# Recognition of a D-transpeptidase catalytic domain by a minibinder

The target was a D-transpeptidase catalytic domain from Verrucomicrobiota.

Target sequence: MKRLVQISFHAATLLLFGACASPKPEALEYNVKALRPRDPGAVRVKVSLSSQTVYVMEGERLLMVAATCVGLPEKPTPRGQFRIQGKIAEKRSNSYGFFVNGGGIMPGEAAHPKDGRFVGYPMPYWCEFAPGYGFHAGYVHPVPRTHGCLRLHQTVAPKFFALVKEGTPVSIAQDQPEDAALGSGVARPTDYRDPDPPAAFMISQRVFVQPTGPLLNDM

Starting binder sequence: MELTEAQKKLLLSIVREVVENEDPAKMNPAQRRLYEKMKAAADDEEAAGRLFKGVYKNMFEGQEAEDESGLDEEEKDAAKMILMRYLI

The predicted pose of the binder on its target:
């Protein structure tokens, strides 16, 4: 019996399969069911900061429950009662992003301009609930990480965008009554484990990918 | 131009998450060089702070700070990308 031979065989096999652009064609896609409201004017949003969870309700009917990423303790997501003030599907930051010129694409901030044109960091499916605060697509970390905005997974943000309209109430609290009954089984995405995409993708229109299938389900 | 204790803790936590969760085989060369420096700083709050202080102060506080990082310009760009991804 040769333990060295077994270890070498298994390691070589794993390395060979790992080195060939590993096929993950059916890797788990984070995707959350969202139901069409019967009365779009009755839709309301509840956010639990402690569970980092968003509930979209129509009366007692749950339309969608999804993971979010909330503000840092030092830069908290505001608590209270709000309403959706406006929506922008292809939002870009006015403050942070990239400078683009013939020499390349350089990350930076608008307040300290570099050579080239400024292209803001993408914040897809922006739904504003207070000045400077909104929901948008972005990486959904398992711990608070934002400067106060509420990030949604890229597959969830377009559904949320479709569910809400200007005037939709938004309740943000440390805890929500829904946490125990509706929040206790909410799956969380792993998108936060991916490295940054190329800067060329980030400045392009492709970052605002449109969904290819139905967003909201009947019943 | 010093980082607060909360800022150092935040930067260390970001360094640890990148080191623990991201796959270096998917990184470009500058991202990989930065990753190796983050790996070396992953258990040292002061080292993580020194690595990111200049980029953090410049981007999120509009301040120039002493560059104690030892990062080249491409590595600084990669560091800015990390901070934007985590904090925006």

Every structure and binding outcome described here was computed, and none was measured in an experiment.

## Helices 3 and 4 near the target's Pro107 and Gly108

The first variant carried Asp77Tyr in helix 4 of the binder, where the aspartate lay against the target's Pro107. It was predicted to bind far worse than the starting design, which remained the parent sequence. No reliable pose emerged for the tyrosine variant. The ring may have been too bulky for the site, but there were no trustworthy contacts to confirm this.

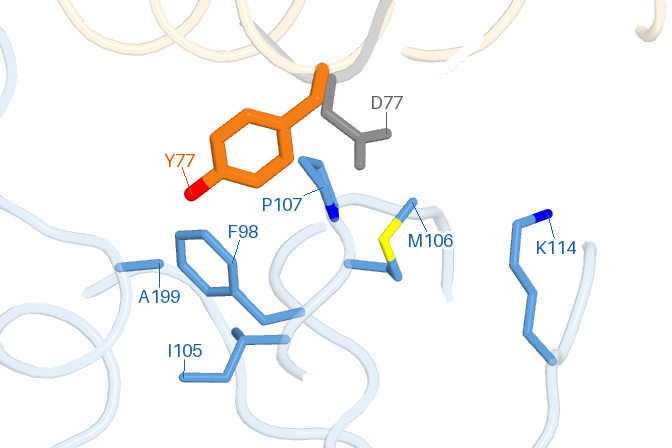
Asp77Tyr near the target's Phe98, Pro107 and Lys114, with the old side chain gray, the new one orange and target residues blue. Here and below, any dashes link polar atoms that lie close in one sampled model; the text counts only contacts that most of the models share.

Met59Tyr in helix 3 was combined with Gly62Asn in the following loop. The methionine had only grazed the target's Tyr96, Gly108 and Glu109, and the glycine its His112. The pair was predicted to be deleterious and was dropped. Tyr59 packed against Gly108 and Glu109 and hydrogen-bonded to the Gly108 backbone, while Asn62 stayed marginal. These contacts did not explain the decline, which could have come from either mutation.

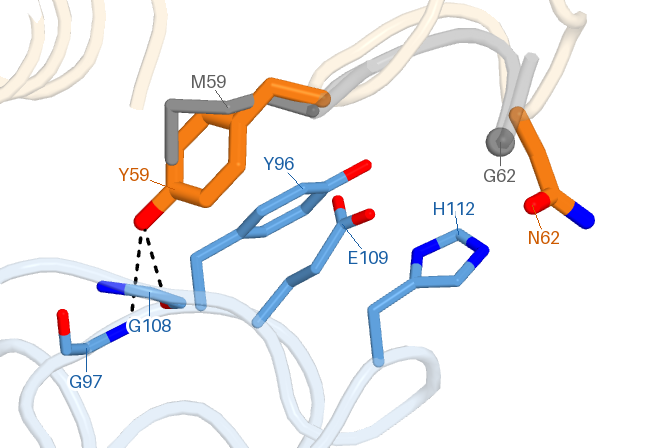
Met59Tyr and Gly62Asn beside the target's Tyr96, Gly108, Glu109 and His112.

## Helix 1 and the loop that follows it

Ala6Ser in helix 1 came together with Glu22Tyr in the adjoining loop. Ala6 had rested on the target's Glu74, and Glu22 on its Asp194 and Pro195. Predicted binding was stronger, and this variant became the parent sequence.

Ser6 had no steady partner, whereas Tyr22 packed on Pro195 and hydrogen-bonded to Asp196. The binder's Lys26 gained a salt bridge to Asp194 and its Met27 reached Pro195, although its Ser13 lost a hydrogen bond to the target's Arg145. Removing a carboxylate from an acidic stretch of the target may have helped, but neither mutation was tested alone.

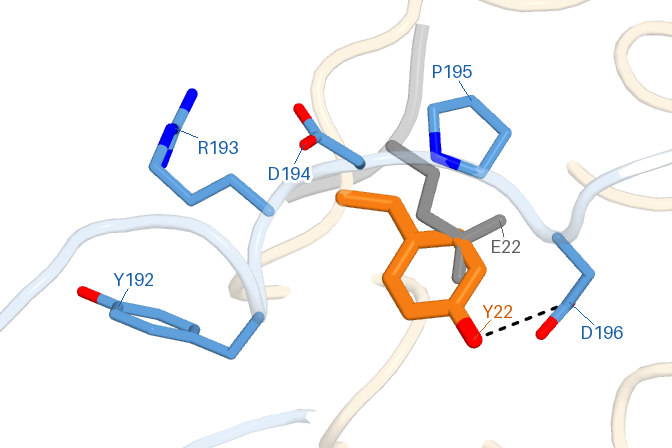
Glu22Tyr against the target segment from Tyr192 to Asp196.

Tyr22Phe removed the hydroxyl from a binder residue that lay on the target's Pro195 and bonded to its Asp196. The mutation was predicted to be neutral, and tyrosine was retained. Phenylalanine kept the proline contact without the hydrogen bond, suggesting that this bond, which had to compete with water, contributed little.

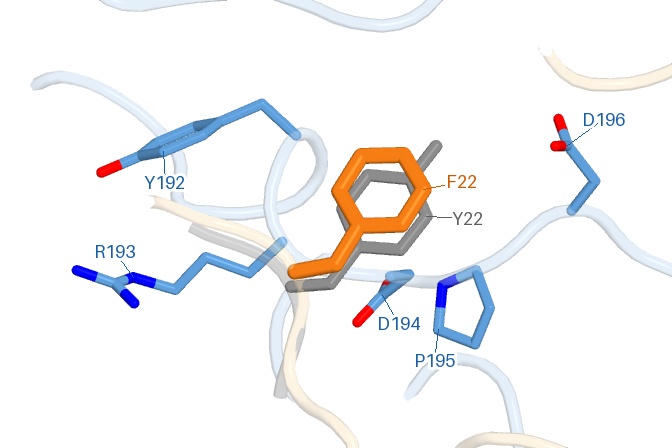
Tyr22Phe beside the target's Pro195 and Asp196.

Tyr22Gln replaced the same ring, again starting from its contacts with Pro195 and Asp196. This variant was superior by the score and became the parent sequence. Gln22 lay against the target's Arg193 instead. Elsewhere, the binder's Glu17 gained packing on Arg145 and its Met84 on Gly108, while its Tyr86 and Leu87 lost packing on Arg145 and His147, respectively. A ring was evidently unnecessary, and a flexible, uncharged amide may have suited this highly charged segment better.

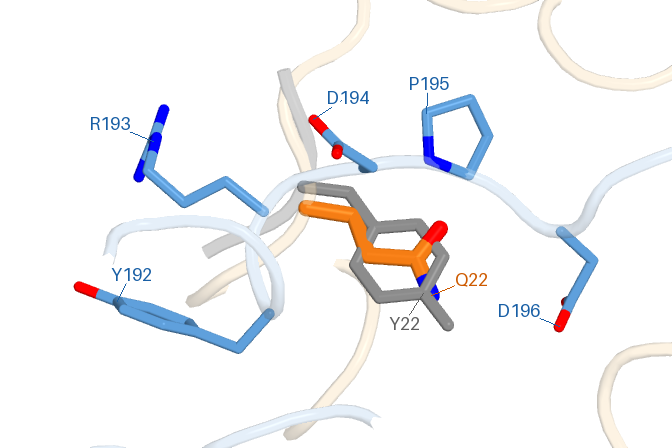
Tyr22Gln near the target's Arg193, Pro195 and Asp196.

## The C-terminal region and helix 3

Lys80Leu altered a helix 4 residue that leaned on the target's Pro107. The mutation was expected to reduce affinity and was not kept. Leucine still met the proline, but the binder's Asn58 lost a backbone hydrogen bond to the target's Lys114, and its Met84 traded Gly108 for Phe98. The cause was unclear, though a lysine can offer a proline its aliphatic stem while keeping a charged tip in water, which leucine cannot.

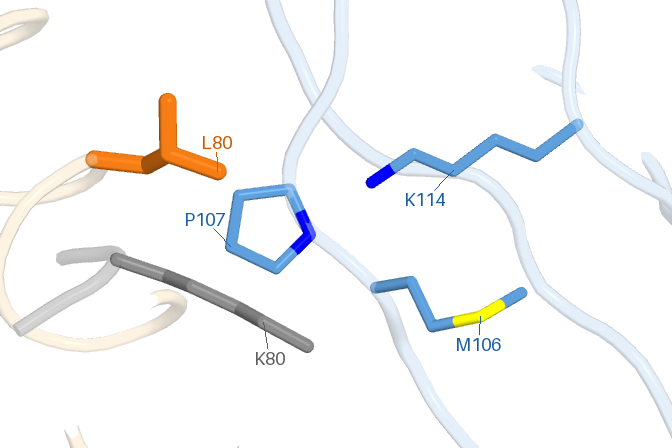
Lys80Leu beside the target's Met106, Pro107 and Lys114.

Ile88Asp changed the binder's last residue, which had packed against the target's Tyr96. Predicted binding was about the same, so the parent sequence stood. Asp88 formed a salt bridge with the target's Arg151, a hydrogen bond to His136 and a backbone-to-backbone bond with Cys149, and it also touched Thr146. These polar gains may have been offset by the cost of desolvating a carboxylate and giving up the contact with Tyr96.

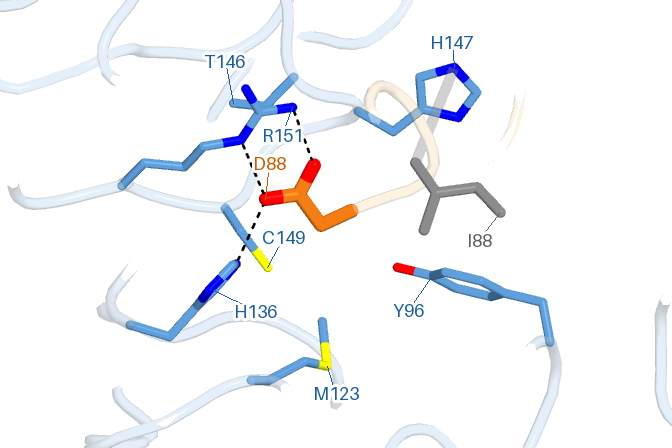
Ile88Asp among the target's Tyr96, His136, Cys149 and Arg151, with the old binder laid onto the new pose.

In helix 3, Asn58Ile replaced a residue whose backbone hydrogen-bonded to the target's Lys114. The variant was level with the parent sequence by the score and was set aside. Ile58 packed on the target's His112, and the binder's Ser13 regained hydrogen bonding to Arg145, while its Asn21 lost a backbone bond to Arg193. Gains and losses appeared to balance.

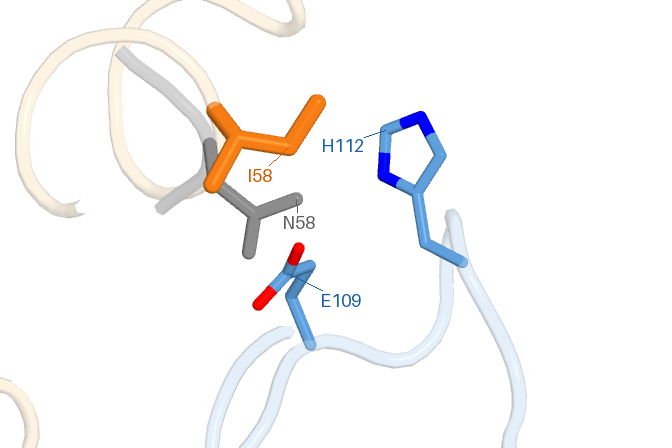
Asn58Ile near the target's Glu109 and His112, with the old binder laid onto the new pose.

## Around the target's Arg145 and Arg193

Glu17Lys in helix 1 was paired with Phe60Tyr in helix 3. Glu17 had packed against the target's Arg145 and formed a salt bridge with it, whereas Phe60 only brushed Glu109 and His112. The variant was inferior by the score and was discarded. Tyr60 reached the target's Tyr96, but Lys17 put a positive charge beside Arg145. Exchanging attraction for repulsion was the likelier cause, although this variant could not separate the two mutations.

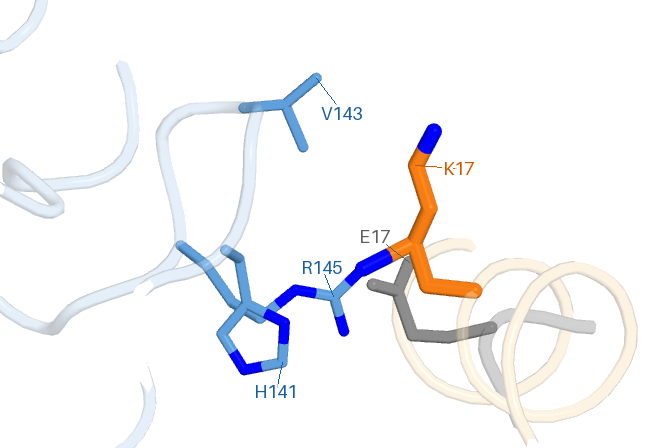
Glu17Lys beside the target's His141, Val143 and Arg145.

Gln22Asn shortened the binder's loop residue that lay along the target's Arg193. Predicted binding was weaker, and glutamine stayed. Asn22 hydrogen-bonded to the backbone of the target's Tyr192 but no longer packed on the arginine. An amide alone thus seemed insufficient, and the extra methylene of glutamine probably supplied useful reach.

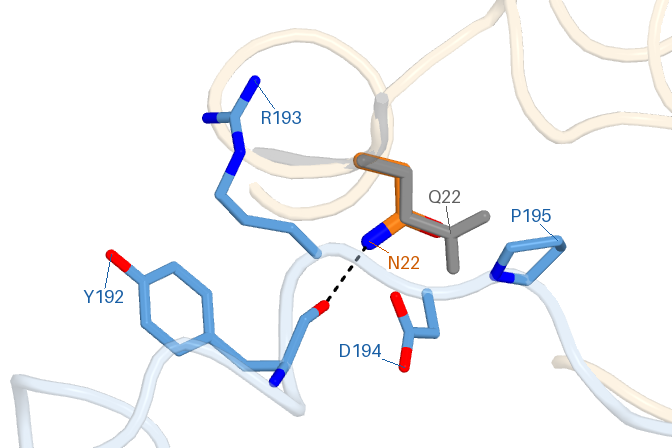
Gln22Asn beside the target's Tyr192 and Arg193.

Tyr86Phe removed the hydroxyl from a helix 4 ring that rested on the target's His141. It was predicted to be neutral and was not carried forward. Phe86 packed on both His141 and Arg145, which suggested that the ring did most of the work and the hydroxyl was dispensable.

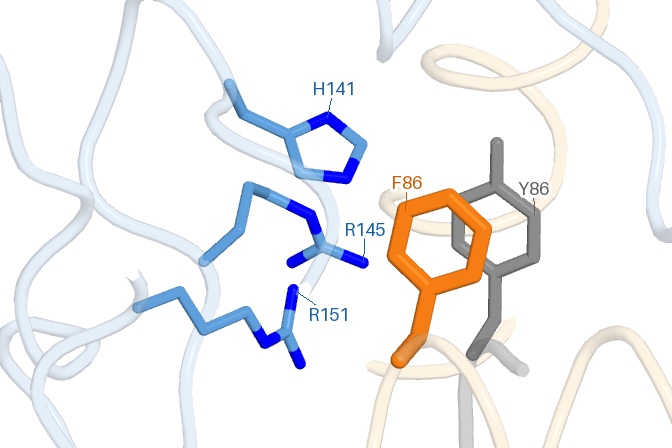
Tyr86Phe among the target's His141, Arg145 and Arg151.

## Helix 4 and the surface around the target's Tyr96

Ile82Asn and Met84Gln made two helix 4 positions polar. Ile82 had scarcely reached the target's Asp196, but Met84 was nestled against Gly97, Pro107, Gly108 and Tyr121. The variant was predicted to bind far worse and was dropped.

Asn82 made a backbone hydrogen bond to Asp196. Gln84 bonded to the Gly97 backbone and kept Tyr121, but lost its other packing. An amide was plausibly a poor match for this largely nonpolar patch, though losing Ile82 might also have unsettled the binder's own fold.

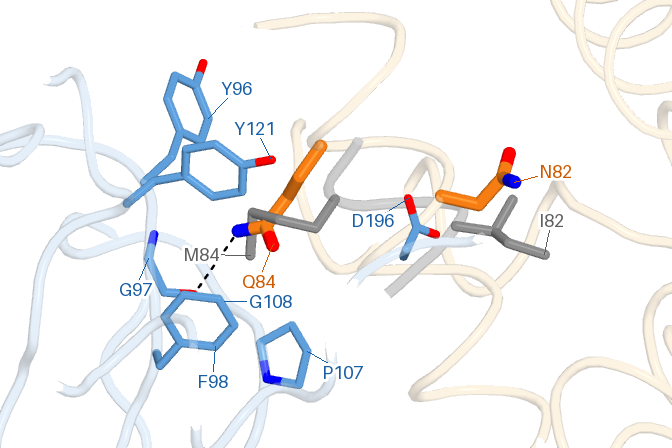
Met84Gln and Ile82Asn near the target's Gly97, Pro107, Tyr121 and Asp196.

Leu87Phe enlarged a residue at the end of helix 4 that made only glancing contact with the target's His147. The mutation was expected to enhance affinity, and it entered the parent sequence.

Phe87 packed on the target's Leu72 and His147, and its backbone hydrogen-bonded to that of His147. In helix 1, the binder's Leu10 met Leu72 and its Ser13 bonded to Arg145, while backbone bonds from its Asn21 and Asp23 to Arg193 disappeared. The larger ring probably filled space that leucine had left open, helping to seat both helices.

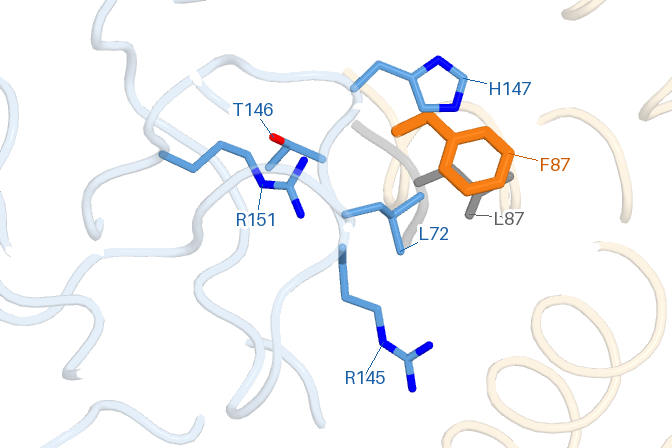
Leu87Phe beside the target's Leu72, Arg145 and His147, with the old binder laid onto the new pose.

The next variant combined Met59Phe and Met84Ala. In the new parent sequence, Met59 lay on the target's Tyr96, Gly108 and Glu109, and Met84 on its Tyr96, Phe98 and Tyr121. The pair was predicted to be deleterious and was not adopted. Phe59 kept the same partners, but Ala84 retained only Tyr121. A gap beside the aromatic rings was a plausible cause, although a cost from Phe59 could not be excluded.

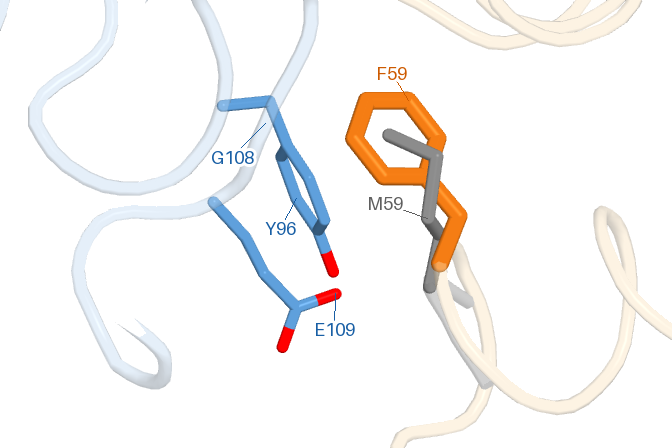
Met59Phe against the target's Tyr96, Gly108 and Glu109.

Met84Ile alone then altered the binder's contact with the target's Tyr96, Phe98 and Tyr121. Predicted binding was essentially unchanged, and methionine was kept. Ile84 touched both tyrosines but not Phe98, and the binder's Ile88 slipped away from Tyr121. Taken with the alanine and glutamine variants, this suggested a need for nonpolar bulk rather than for methionine itself.

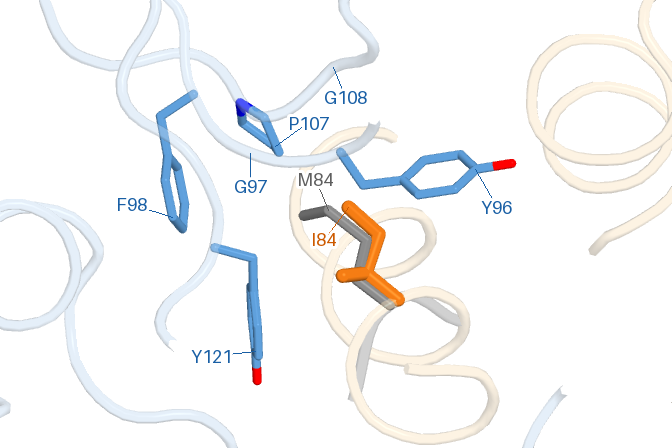
Met84Ile among the target's Tyr96, Phe98 and Tyr121.

## Helix 1 against the target's His141–Arg145 loop

Glu17Gln removed the charge from a binder residue that formed a salt bridge with the target's Arg145, hydrogen-bonded to His141 and packed on Pro142 and Tyr192. The variant was far inferior by the score, leaving the parent sequence in place. Gln17 only skimmed these partners, and the binder's Ser13 lost its backbone bond to Arg145. Because glutamine is nearly the same size and shape as glutamate, the result pointed to the negative charge.

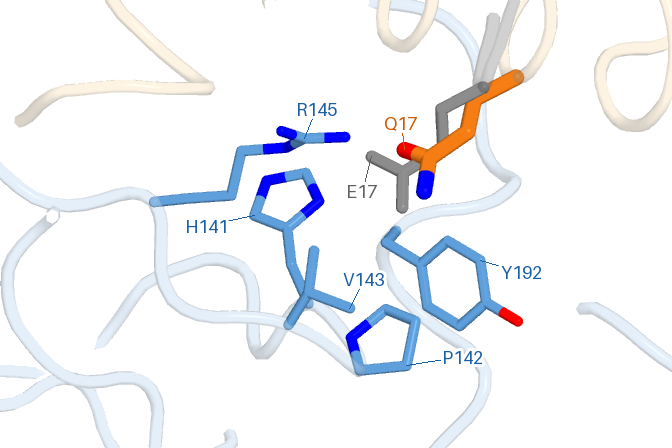
Glu17Gln among the target's His141, Pro142, Arg145 and Tyr192.

Glu17Lys, this time alone, reversed the charge within the same network around the target's His141 and Arg145. Predicted binding was much weaker, and glutamate again stayed. Lys17 kept just a faint contact with Arg145, and backbone bonds from the binder's Ser13 and Arg85 to the target's Arg145 and Arg151, respectively, were lost. This supported the inference that lysine had also harmed the earlier double variant.

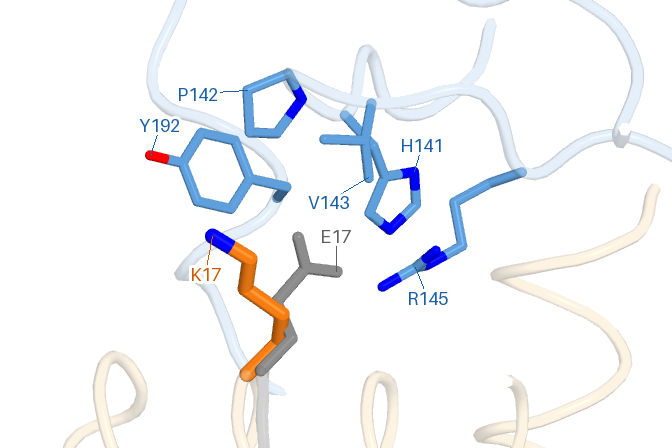
Glu17Lys near the target's His141, Pro142, Arg145 and Tyr192.

Leu10Met and Glu17Met were introduced together in helix 1. Leu10 had packed on the target's Leu72, and Glu17 held its bonds to His141 and Arg145. The variant was predicted to bind worse and was not kept. Met10 found no stable contact, while Met17 lay against His141 and Arg145 without the polar bonds. Packing may have partly compensated for the missing charge, but the cost could not be divided between the mutations.

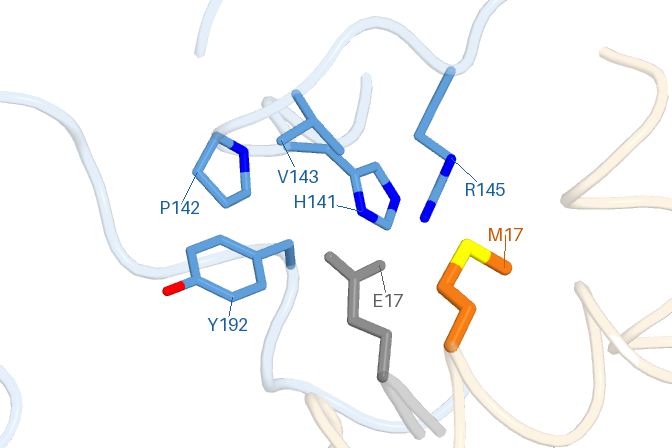
Glu17Met beside the target's His141, Pro142, Arg145 and Tyr192.

## The resulting complex

The best design differed from the start by Ala6Ser, Glu22Gln and Leu87Phe. It was predicted to bind far better than the starting design, and its interface was modelled with confidence.

Final binder sequence: MELTESQKKLLLSIVREVVENQDPAKMNPAQRRLYEKMKAAADDEEAAGRLFKGVYKNMFEGQEAEDESGLDEEEKDAAKMILMRYFI

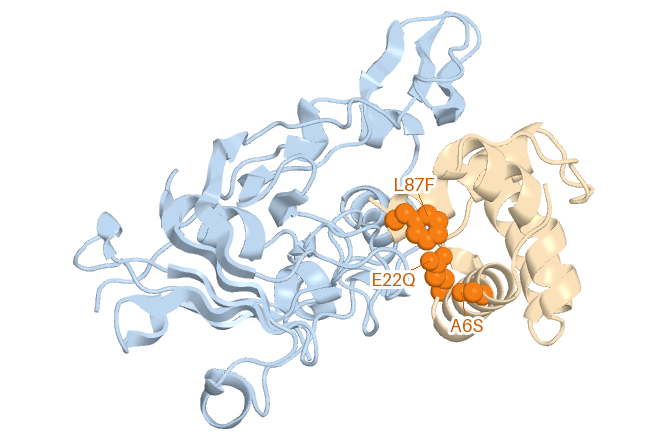
The whole final complex, with the target pale blue, the binder pale orange and side chains that differ from the start shown as orange spheres.

## What the target asked of a binder

The predictions favored a carboxylate at binder position 17, facing the target's Arg145 and His141, and every variant lacking it fell behind. They favored an aromatic ring at position 87, against the target's Leu72 and His147, and a sizeable nonpolar side chain at 84, where methionine or isoleucine met Tyr96 and Tyr121. At position 22, beside the target's Arg193 and Asp194, glutamine was preferred to tyrosine and asparagine.

Binder position 86 accepted either tyrosine or phenylalanine, and positions 58 and 88 tolerated both the polar and the nonpolar residues tried. The binder's Arg85 formed a salt bridge with the target's Asp196, but was never varied. Ser6 hydrogen-bonded to the target's Glu74 in the final model, though its own contribution was never isolated.

The predictions argued against tyrosine at binder position 77, leucine at 80, and a neutral or positive residue at 17. Less firmly, because the evidence came from paired mutations, they disfavored alanine or glutamine at 84 and aromatic rings at 59. Added hydrogen bonds alone were a poor guide, since they often brought no predicted gain when existing packing was given up.